Target, an anti-anti-sigma factor from Lysobacter ruishenii: MGDGREHMDQGAPAGCRVKVEIGVLADGARARLSGDLDISCVASAKAALLDAIECHPELEFDLSGIRRLDAAGMQLLILCKRMASQRRHGLRLVDHSPAVIEQFELFNLAAVFGDPMVVPARSNEG

Starting nanobody: DVQLQESGGGLVQAGGSLRLSCAASGSVSNFDSLGWWRQAPGKEREFVARIWIDGDTILADSVKGRFTISIDSAENTLALQMNRLKPEDTAVYYCFADGLLVYWGQGTQVTVSS

Co-folded model of the target and the binder:
Amino acid sequence: MGDGREHMDQGAPAGCRVKVEIGVLADGARARLSGDLDISCVASAKAALLDAIECHPELEFDLSGIRRLDAAGMQLLILCKRMASQRRHGLRLVDHSPAVIEQFELFNLAAVFGDPMVVPARSNEG
Amino acid sequence: DVQLQESGGGLVQAGGSLRLSCAASGSVSNFDSLGWWRQAPGKEREFVARIWIDGDTILADSVKGRFTISIDSAENTLALQMNRLKPEDTAVYYCFADGLLVYWGQGTQVTVSS
Repeated sequence: MGDGREHMDQGAPAGCRVKVEIGVLADGARARLSGDLDISCVASAKAALLDAIECHPELEFDLSGIRRLDAAGMQLLILCKRMASQRRHGLRLVDHSPAVIEQFELFNLAAVFGDPMVVPARSNEG
Repeated sequence: DVQLQESGGGLVQAGGSLRLSCAASGSVSNFDSLGWWRQAPGKEREFVARIWIDGDTILADSVKGRFTISIDSAENTLALQMNRLKPEDTAVYYCFADGLLVYWGQGTQVTVSS
């Protein structure tokens, strides 16, 4: 009883499959995102990503490992860009995987047509 | 839809200077910052400098004190003044325009001989 390392349920609550790895580069930092950046994972990833933005005046998000991205994940990336710009920290989204490219193209088409098929516009998690 | 054109690269001896320029054409309305990155053969891309539209700047630690980034409002161009060049600065230099998406130019070669 009473070991403080059990705040996460072991093995069972694997609803989130995103991983964020921060690496220091000679000229800044790089956060490698891998796995699923979707509605089940955005809350778990958000704190790590915003902390990386806060800590590094220039940062890359390496998106090459993202296997799945949905509208919630897309909105998190947009939030990160806006938060970085507000703090005058640079954030580049780089090395887009095929899954990420598909979502960027779908998002741009929705924005062009003015179609609100992306529902989370009125729910603000961040 | 956006084209970026770098110029001013070339061969220079260590200790010398070069000035790079970047001209943008097309639809440029959605950018909040401009900048430069570089890539040497066999190495990962390396951030060099960024300037926000309001004039704030960031330079990579490896170029602070030697490089200056600016926007020439008379010519509507982004510039990178590079002084006291070292062989380690040898790379293809790319300007970028950054907003929700990032656009890069074709690059200009800078070679610094020892």

The site spans the target's helical residues around K81 and F104, strand residues including E58 and R92, and loops carrying R88, H96 and L109 to A121. Numbering is sequential along each chain. Every structure and effect here is computed, and none is measured. Each mutant is compared with the parent, the best design so far.

## D56→S and V102→S

The binder's D56, in CDR2, forms a salt bridge with target R88, while V102, in CDR3, has no steady partner. What happens when both become serine?

Prediction: The modelled interface improves greatly, and this mutant becomes the parent. S56 rests against R88, while S102 meets target R92 and hydrogen-bonds to the L93 backbone. The pose shifts, and binder D32 pairs with target K81. The new hydrogen bond may help, but neither mutation is tested alone.

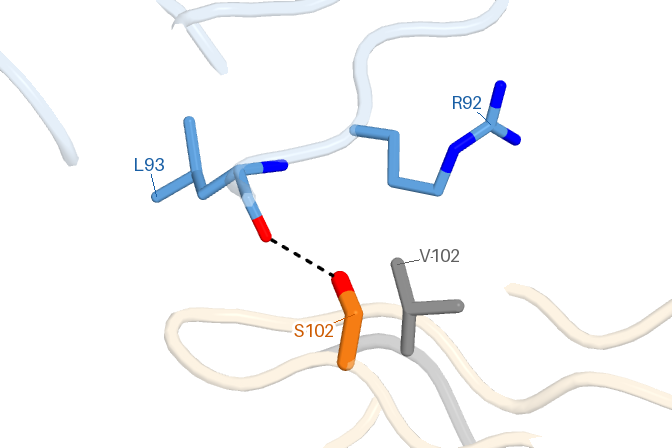
V102→S beside target R92 and L93, with the old side chain gray, the new one orange and target residues blue. Only one of the repeated predictions is pictured each time, with dashes for its possible hydrogen bonds; some don't hold up in repeat predictions, and the text doesn't count them.

## N30→I and F31→V

In CDR1, N30 lies against target M117 and V118, and F31 grazes V118. How do two branched hydrophobic residues fare?

Prediction: The mutant is expected to be a weaker binder. In a shifted pose, I30 meets target L109, A110 and F113, and V31 has no steady contact. Either mutation could be responsible.

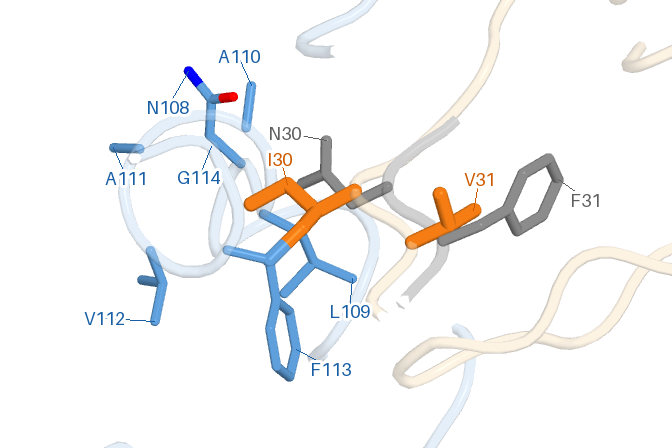
N30→I and F31→V beside target N108 to G114.

## R50→H

R50, in CDR2, forms a salt bridge with target E58, touches G90 and sits near the like-charged R92. Can histidine stand in?

Prediction: Predicted binding is sharply reduced, and the model finds no reliable placement for the nanobody. Shorter and mostly neutral, histidine probably cannot maintain the bridge.

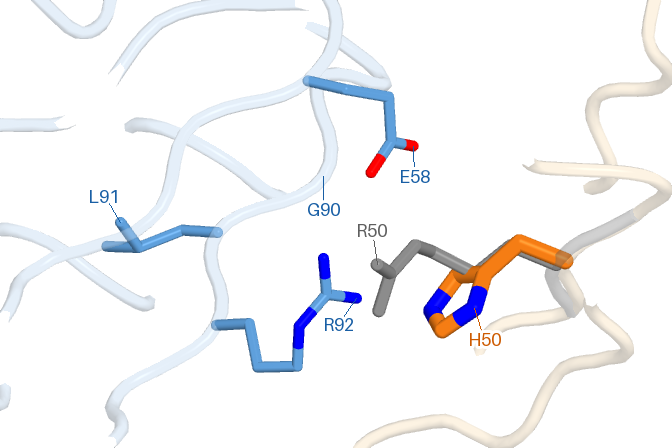
R50→H laid onto the parent's pose, near target E58, G90 and R92.

## L101→N

L101, in CDR3, rests against target H96 and F104. What does a polar side chain do here?

Prediction: The mutation is predicted to be harmless, but the parent stays. N101 only brushes H96. As the pose shifts, binder L100 reaches target M74, perhaps offsetting the lost packing.

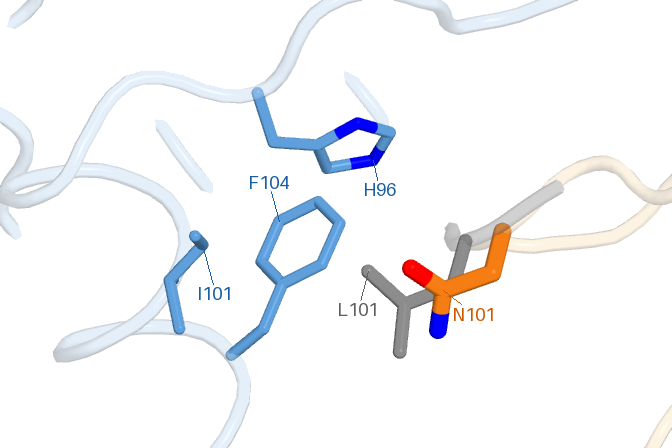
L101→N with target H96, I101 and F104.

## N30→Y

The parent's N30 touches target M117 and V118. What about an aromatic ring in its place?

Prediction: The modelled interface deteriorates. Y30 lies against target F113 instead, as does binder L100. A bulky group may sit poorly beside this loop, though the contacts alone do not explain the loss.

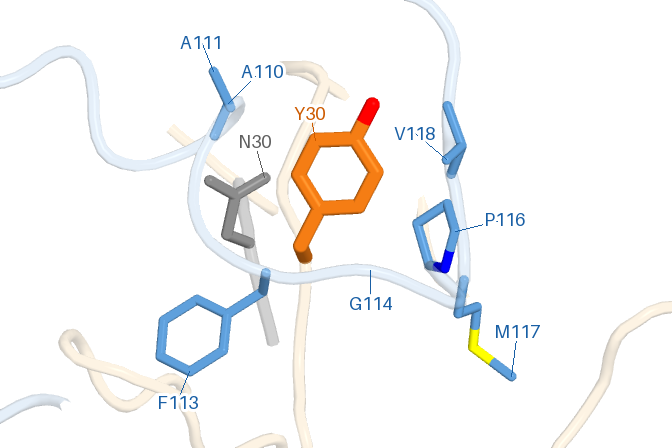
N30→Y near target F113, M117 and V118.

## G99→E and S102→F

In CDR3, G99 lightly touches target K81 and L93, while S102 contacts R92 and bonds to the L93 backbone. What follows when both grow?

Prediction: The pair is predicted to diminish binding. The nanobody adopts a different pose, with E99 just reaching target K81 and F102 skimming V119. Phenylalanine lacks serine's hydrogen-bonding hydroxyl, but either mutation may drive the loss.

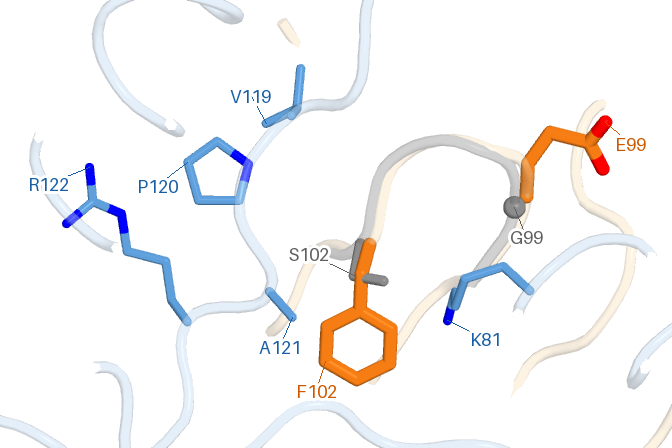
G99→E and S102→F near target K81 and V119, with the parent laid onto the new pose.

## R50→H and L100→H

R50 pairs with target E58. L100, in CDR3, nestles against target I78, F104 and F107, and its backbone bonds to H96. How does histidine do at both positions?

Prediction: This mutant is expected to be a much weaker binder, with no dependable pose. R50→H does as much alone, so the effect of L100→H remains unknown.

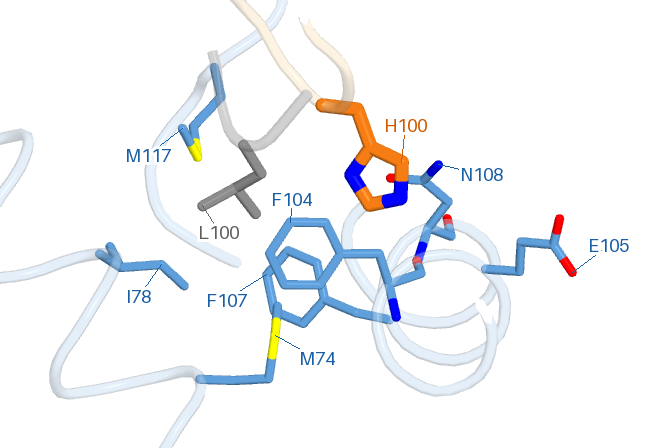
L100→H laid onto the parent's pose, near target I78, F104 and F107.

## G99→R

G99 makes only light contact with target K81 and L93. What does a long, positive side chain bring?

Prediction: The mutation is predicted to be very harmful. R99 hardly reaches K81, and the pose shifts. Binder D98 takes over the K81 salt bridge from D32, and W52 leaves target S85. Bulk, plus a positive charge near lysine, probably displaces the loop.

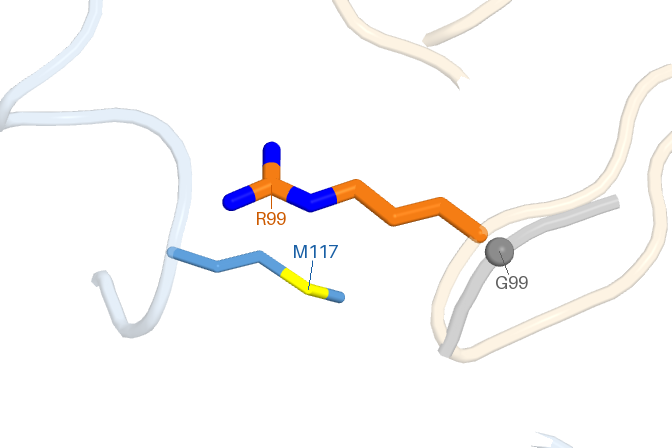
G99→R with target M117, the parent laid onto the new pose.

## L101→T

L101 sits against target H96 and F104. What is the effect of a small, branched alcohol?

Prediction: Predicted binding is reduced. T101 only grazes both residues, and the shifted pose brings binder E46 near the like-charged target D27. Lost packing cannot be the whole explanation, since asparagine also loses it without penalty.

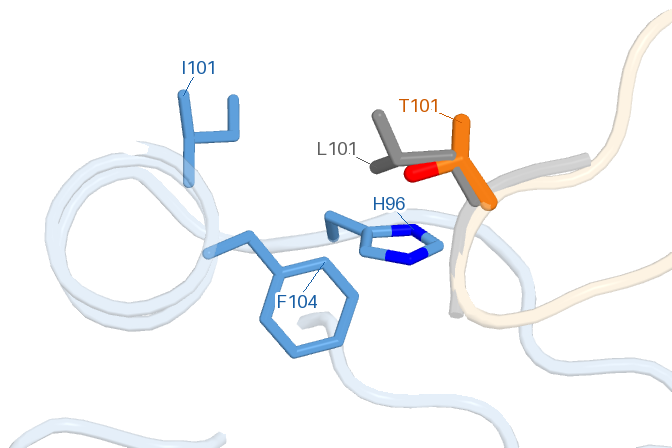
L101→T with target H96, I101 and F104.

## L100→Y

L100 fits against target I78, F104 and F107. How does this hydrophobic patch receive tyrosine?

Prediction: The modelled interface deteriorates. Y100 keeps F104 and the backbone bond to target H96, but loses I78 and F107 as the pose shifts. The rigid ring probably fits the patch less closely than leucine.

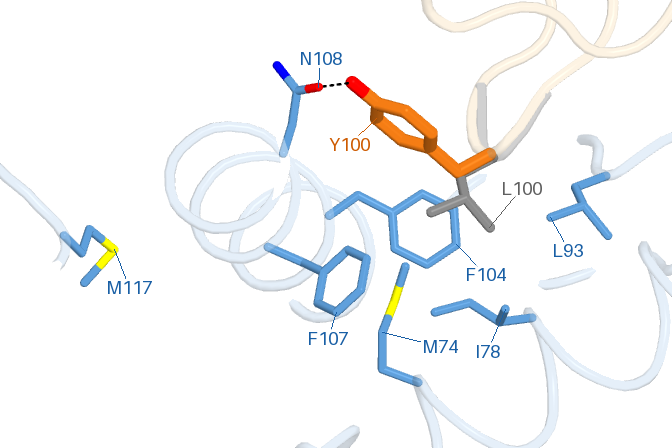
L100→Y among target residues including I78, F104 and F107.

## I58→R

The binder's I58, in CDR2, leans on target R88. What happens with arginine here?

Prediction: The mutation is predicted to boost binding, and this mutant becomes the parent. In a shifted pose, R58 forms a salt bridge with target E58, lies along P57 and hydrogen-bonds to the P57 and R88 backbones. Its long reach and charged tip likely engage polar groups that isoleucine cannot use.

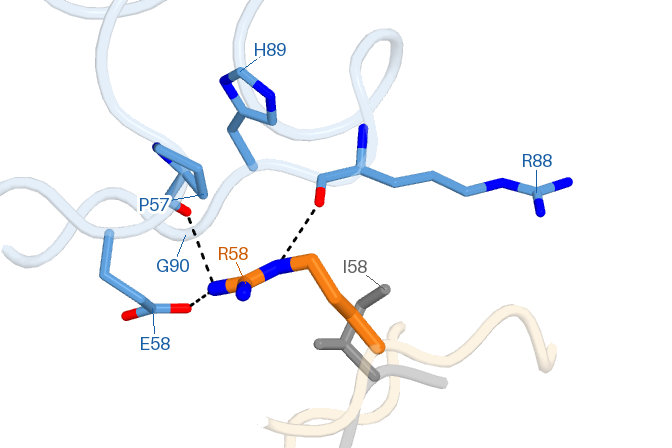
I58→R with target P57, E58 and R88.

## S56→E

S56 rests against target R88. What comes of putting an acid back at this position?

Prediction: Predicted binding is essentially unchanged, and the parent stays. The pose shifts, and E56 touches R88 without forming a salt bridge. A negative charge seems to add little here.

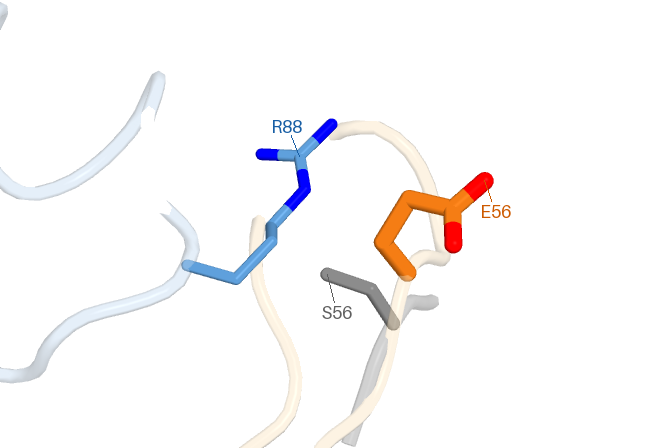
S56→E beside target R88.

## G99→Y

In the current parent, the G99 backbone hydrogen-bonds to target K81. How does an uncharged ring fare?

Prediction: The mutant is expected to be a weaker binder. Y99 keeps that bond and lies against K81, but the pose shifts and binder S102 loses target R92 and L93. As with glutamate and arginine, a large side chain may disturb how CDR3 sits.

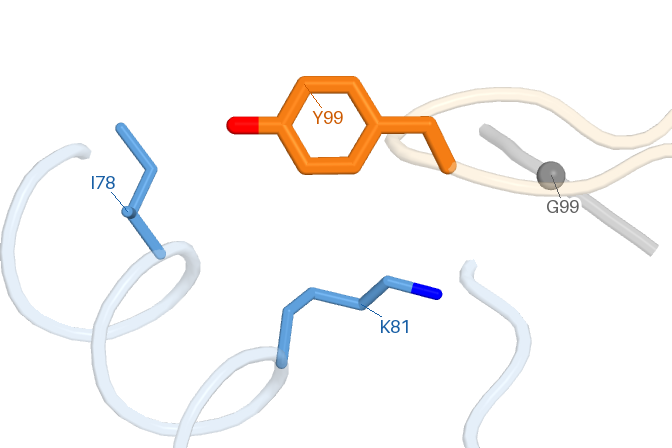
G99→Y near target I78 and K81.

## I53→N

I53, in CDR2, has no steady contact with the target. Does asparagine make a difference?

Prediction: The modelled interface improves, making this mutant the parent. N53 hydrogen-bonds to the target's F113 backbone and touches M117. With the pose shifted, binder N30 bonds to the target's V112 backbone, and binder A24 pairs backbone to backbone with target A121. The amide probably helps secure this loop.

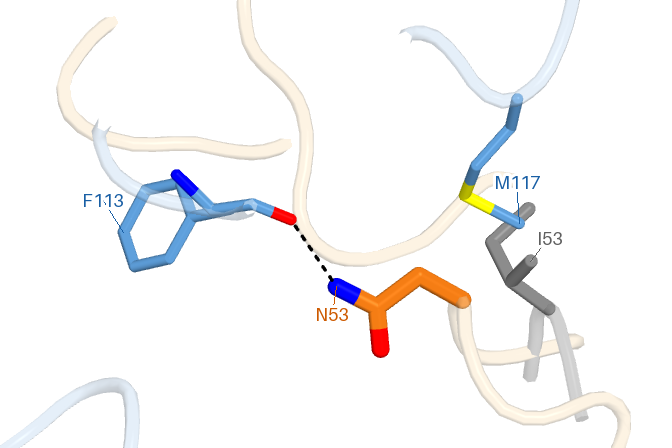
I53→N with target F113 and M117.

## N30→G

N30 now lies along target A111 to F113 and hydrogen-bonds to the backbone from V112 to G114. What if its side chain is removed?

Prediction: Predicted binding is about the same, so the parent is kept. G30 only brushes target L109, A110 and F113, and the bond between binder A24 and target A121 disappears. The contacts do not explain why these losses cost so little.

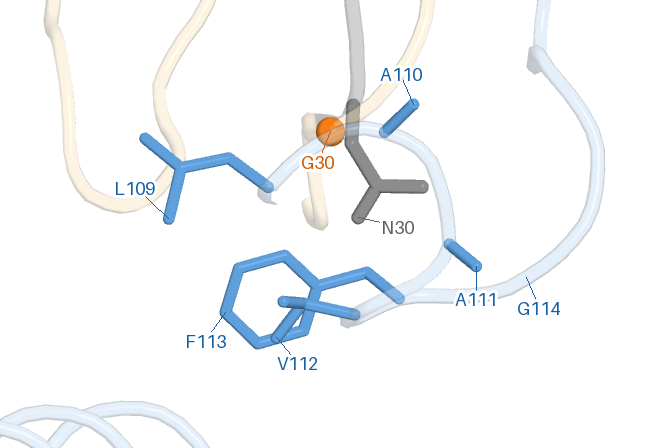
N30→G beside target L109 to G114.

## D32→V and R50→K

D32, in CDR1, forms a salt bridge with target K81 and touches F113, while R50 pairs with target E58. What do valine and lysine do together?

Prediction: The pair is predicted to diminish binding severely, leaving no trustworthy pose. Valine cannot pair with K81, and lysine keeps the charge but lacks arginine's broad hydrogen-bonding tip. The two effects cannot be separated.

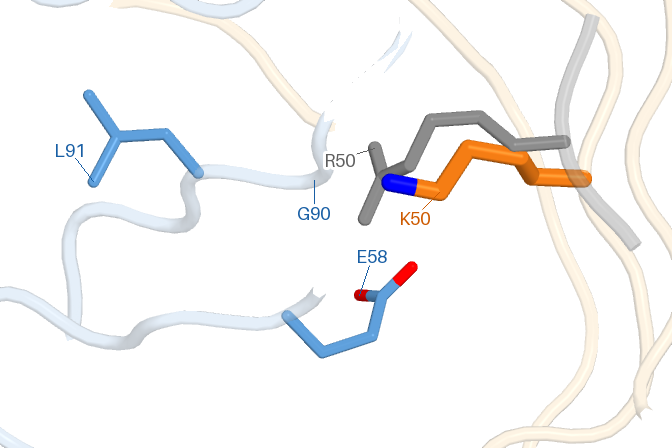
R50→K near target E58, G90 and L91.

## R50→E

R50 bridges to target E58 and touches G90. What does reversing its charge do?

Prediction: The modelled interface deteriorates drastically, and no credible pose emerges. Glutamate would face the target's E58, probably turning attraction into repulsion.

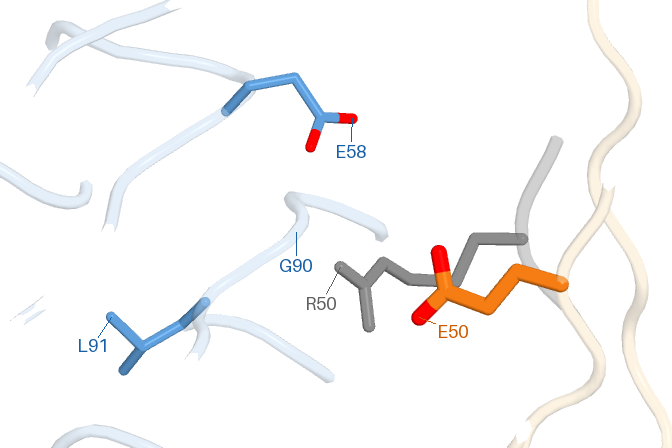
R50→E near target E58, G90 and L91.

## What the target wants

The best design carries D56→S, V102→S, I58→R and I53→N, and is expected to be a much stronger binder than the starting nanobody.

Final sequence: DVQLQESGGGLVQAGGSLRLSCAASGSVSNFDSLGWWRQAPGKEREFVARIWNDGSTRLADSVKGRFTISIDSAENTLALQMNRLKPEDTAVYYCFADGLLSYWGQGTQVTVSS

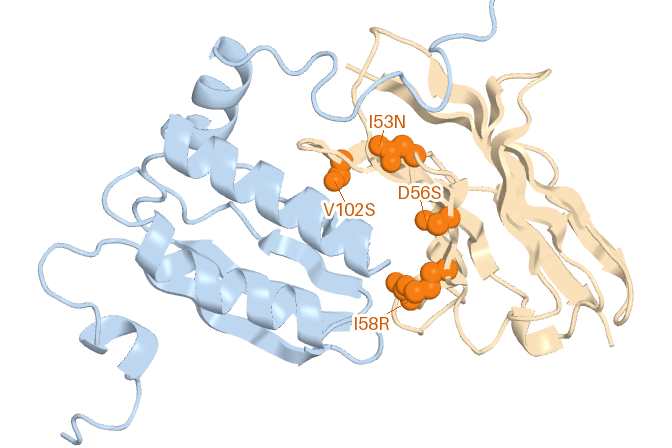
The final complex, with the target pale blue, the binder pale orange and side chains that differ from the start as orange spheres.

The predictions favor arginine at binder positions 50 and 58, both paired with target E58. Every mutant lacking R50 loses its pose. They also favor small polar side chains that reach the target's backbone: N53 for F113, and S102 for L93, although S102 only arrives together with S56. Leucine at 100 suits the hydrophobic patch around target I78 and F104. Binder D32 and D54 pair with target K81 and R88, but neither is tested alone.

There is some freedom in the models: binder position 56 accepts glutamate, 30 accepts glycine, and 101 accepts asparagine. They argue against replacing R50, putting large side chains at G99, and using tyrosine at 30 or 100 or threonine at 101.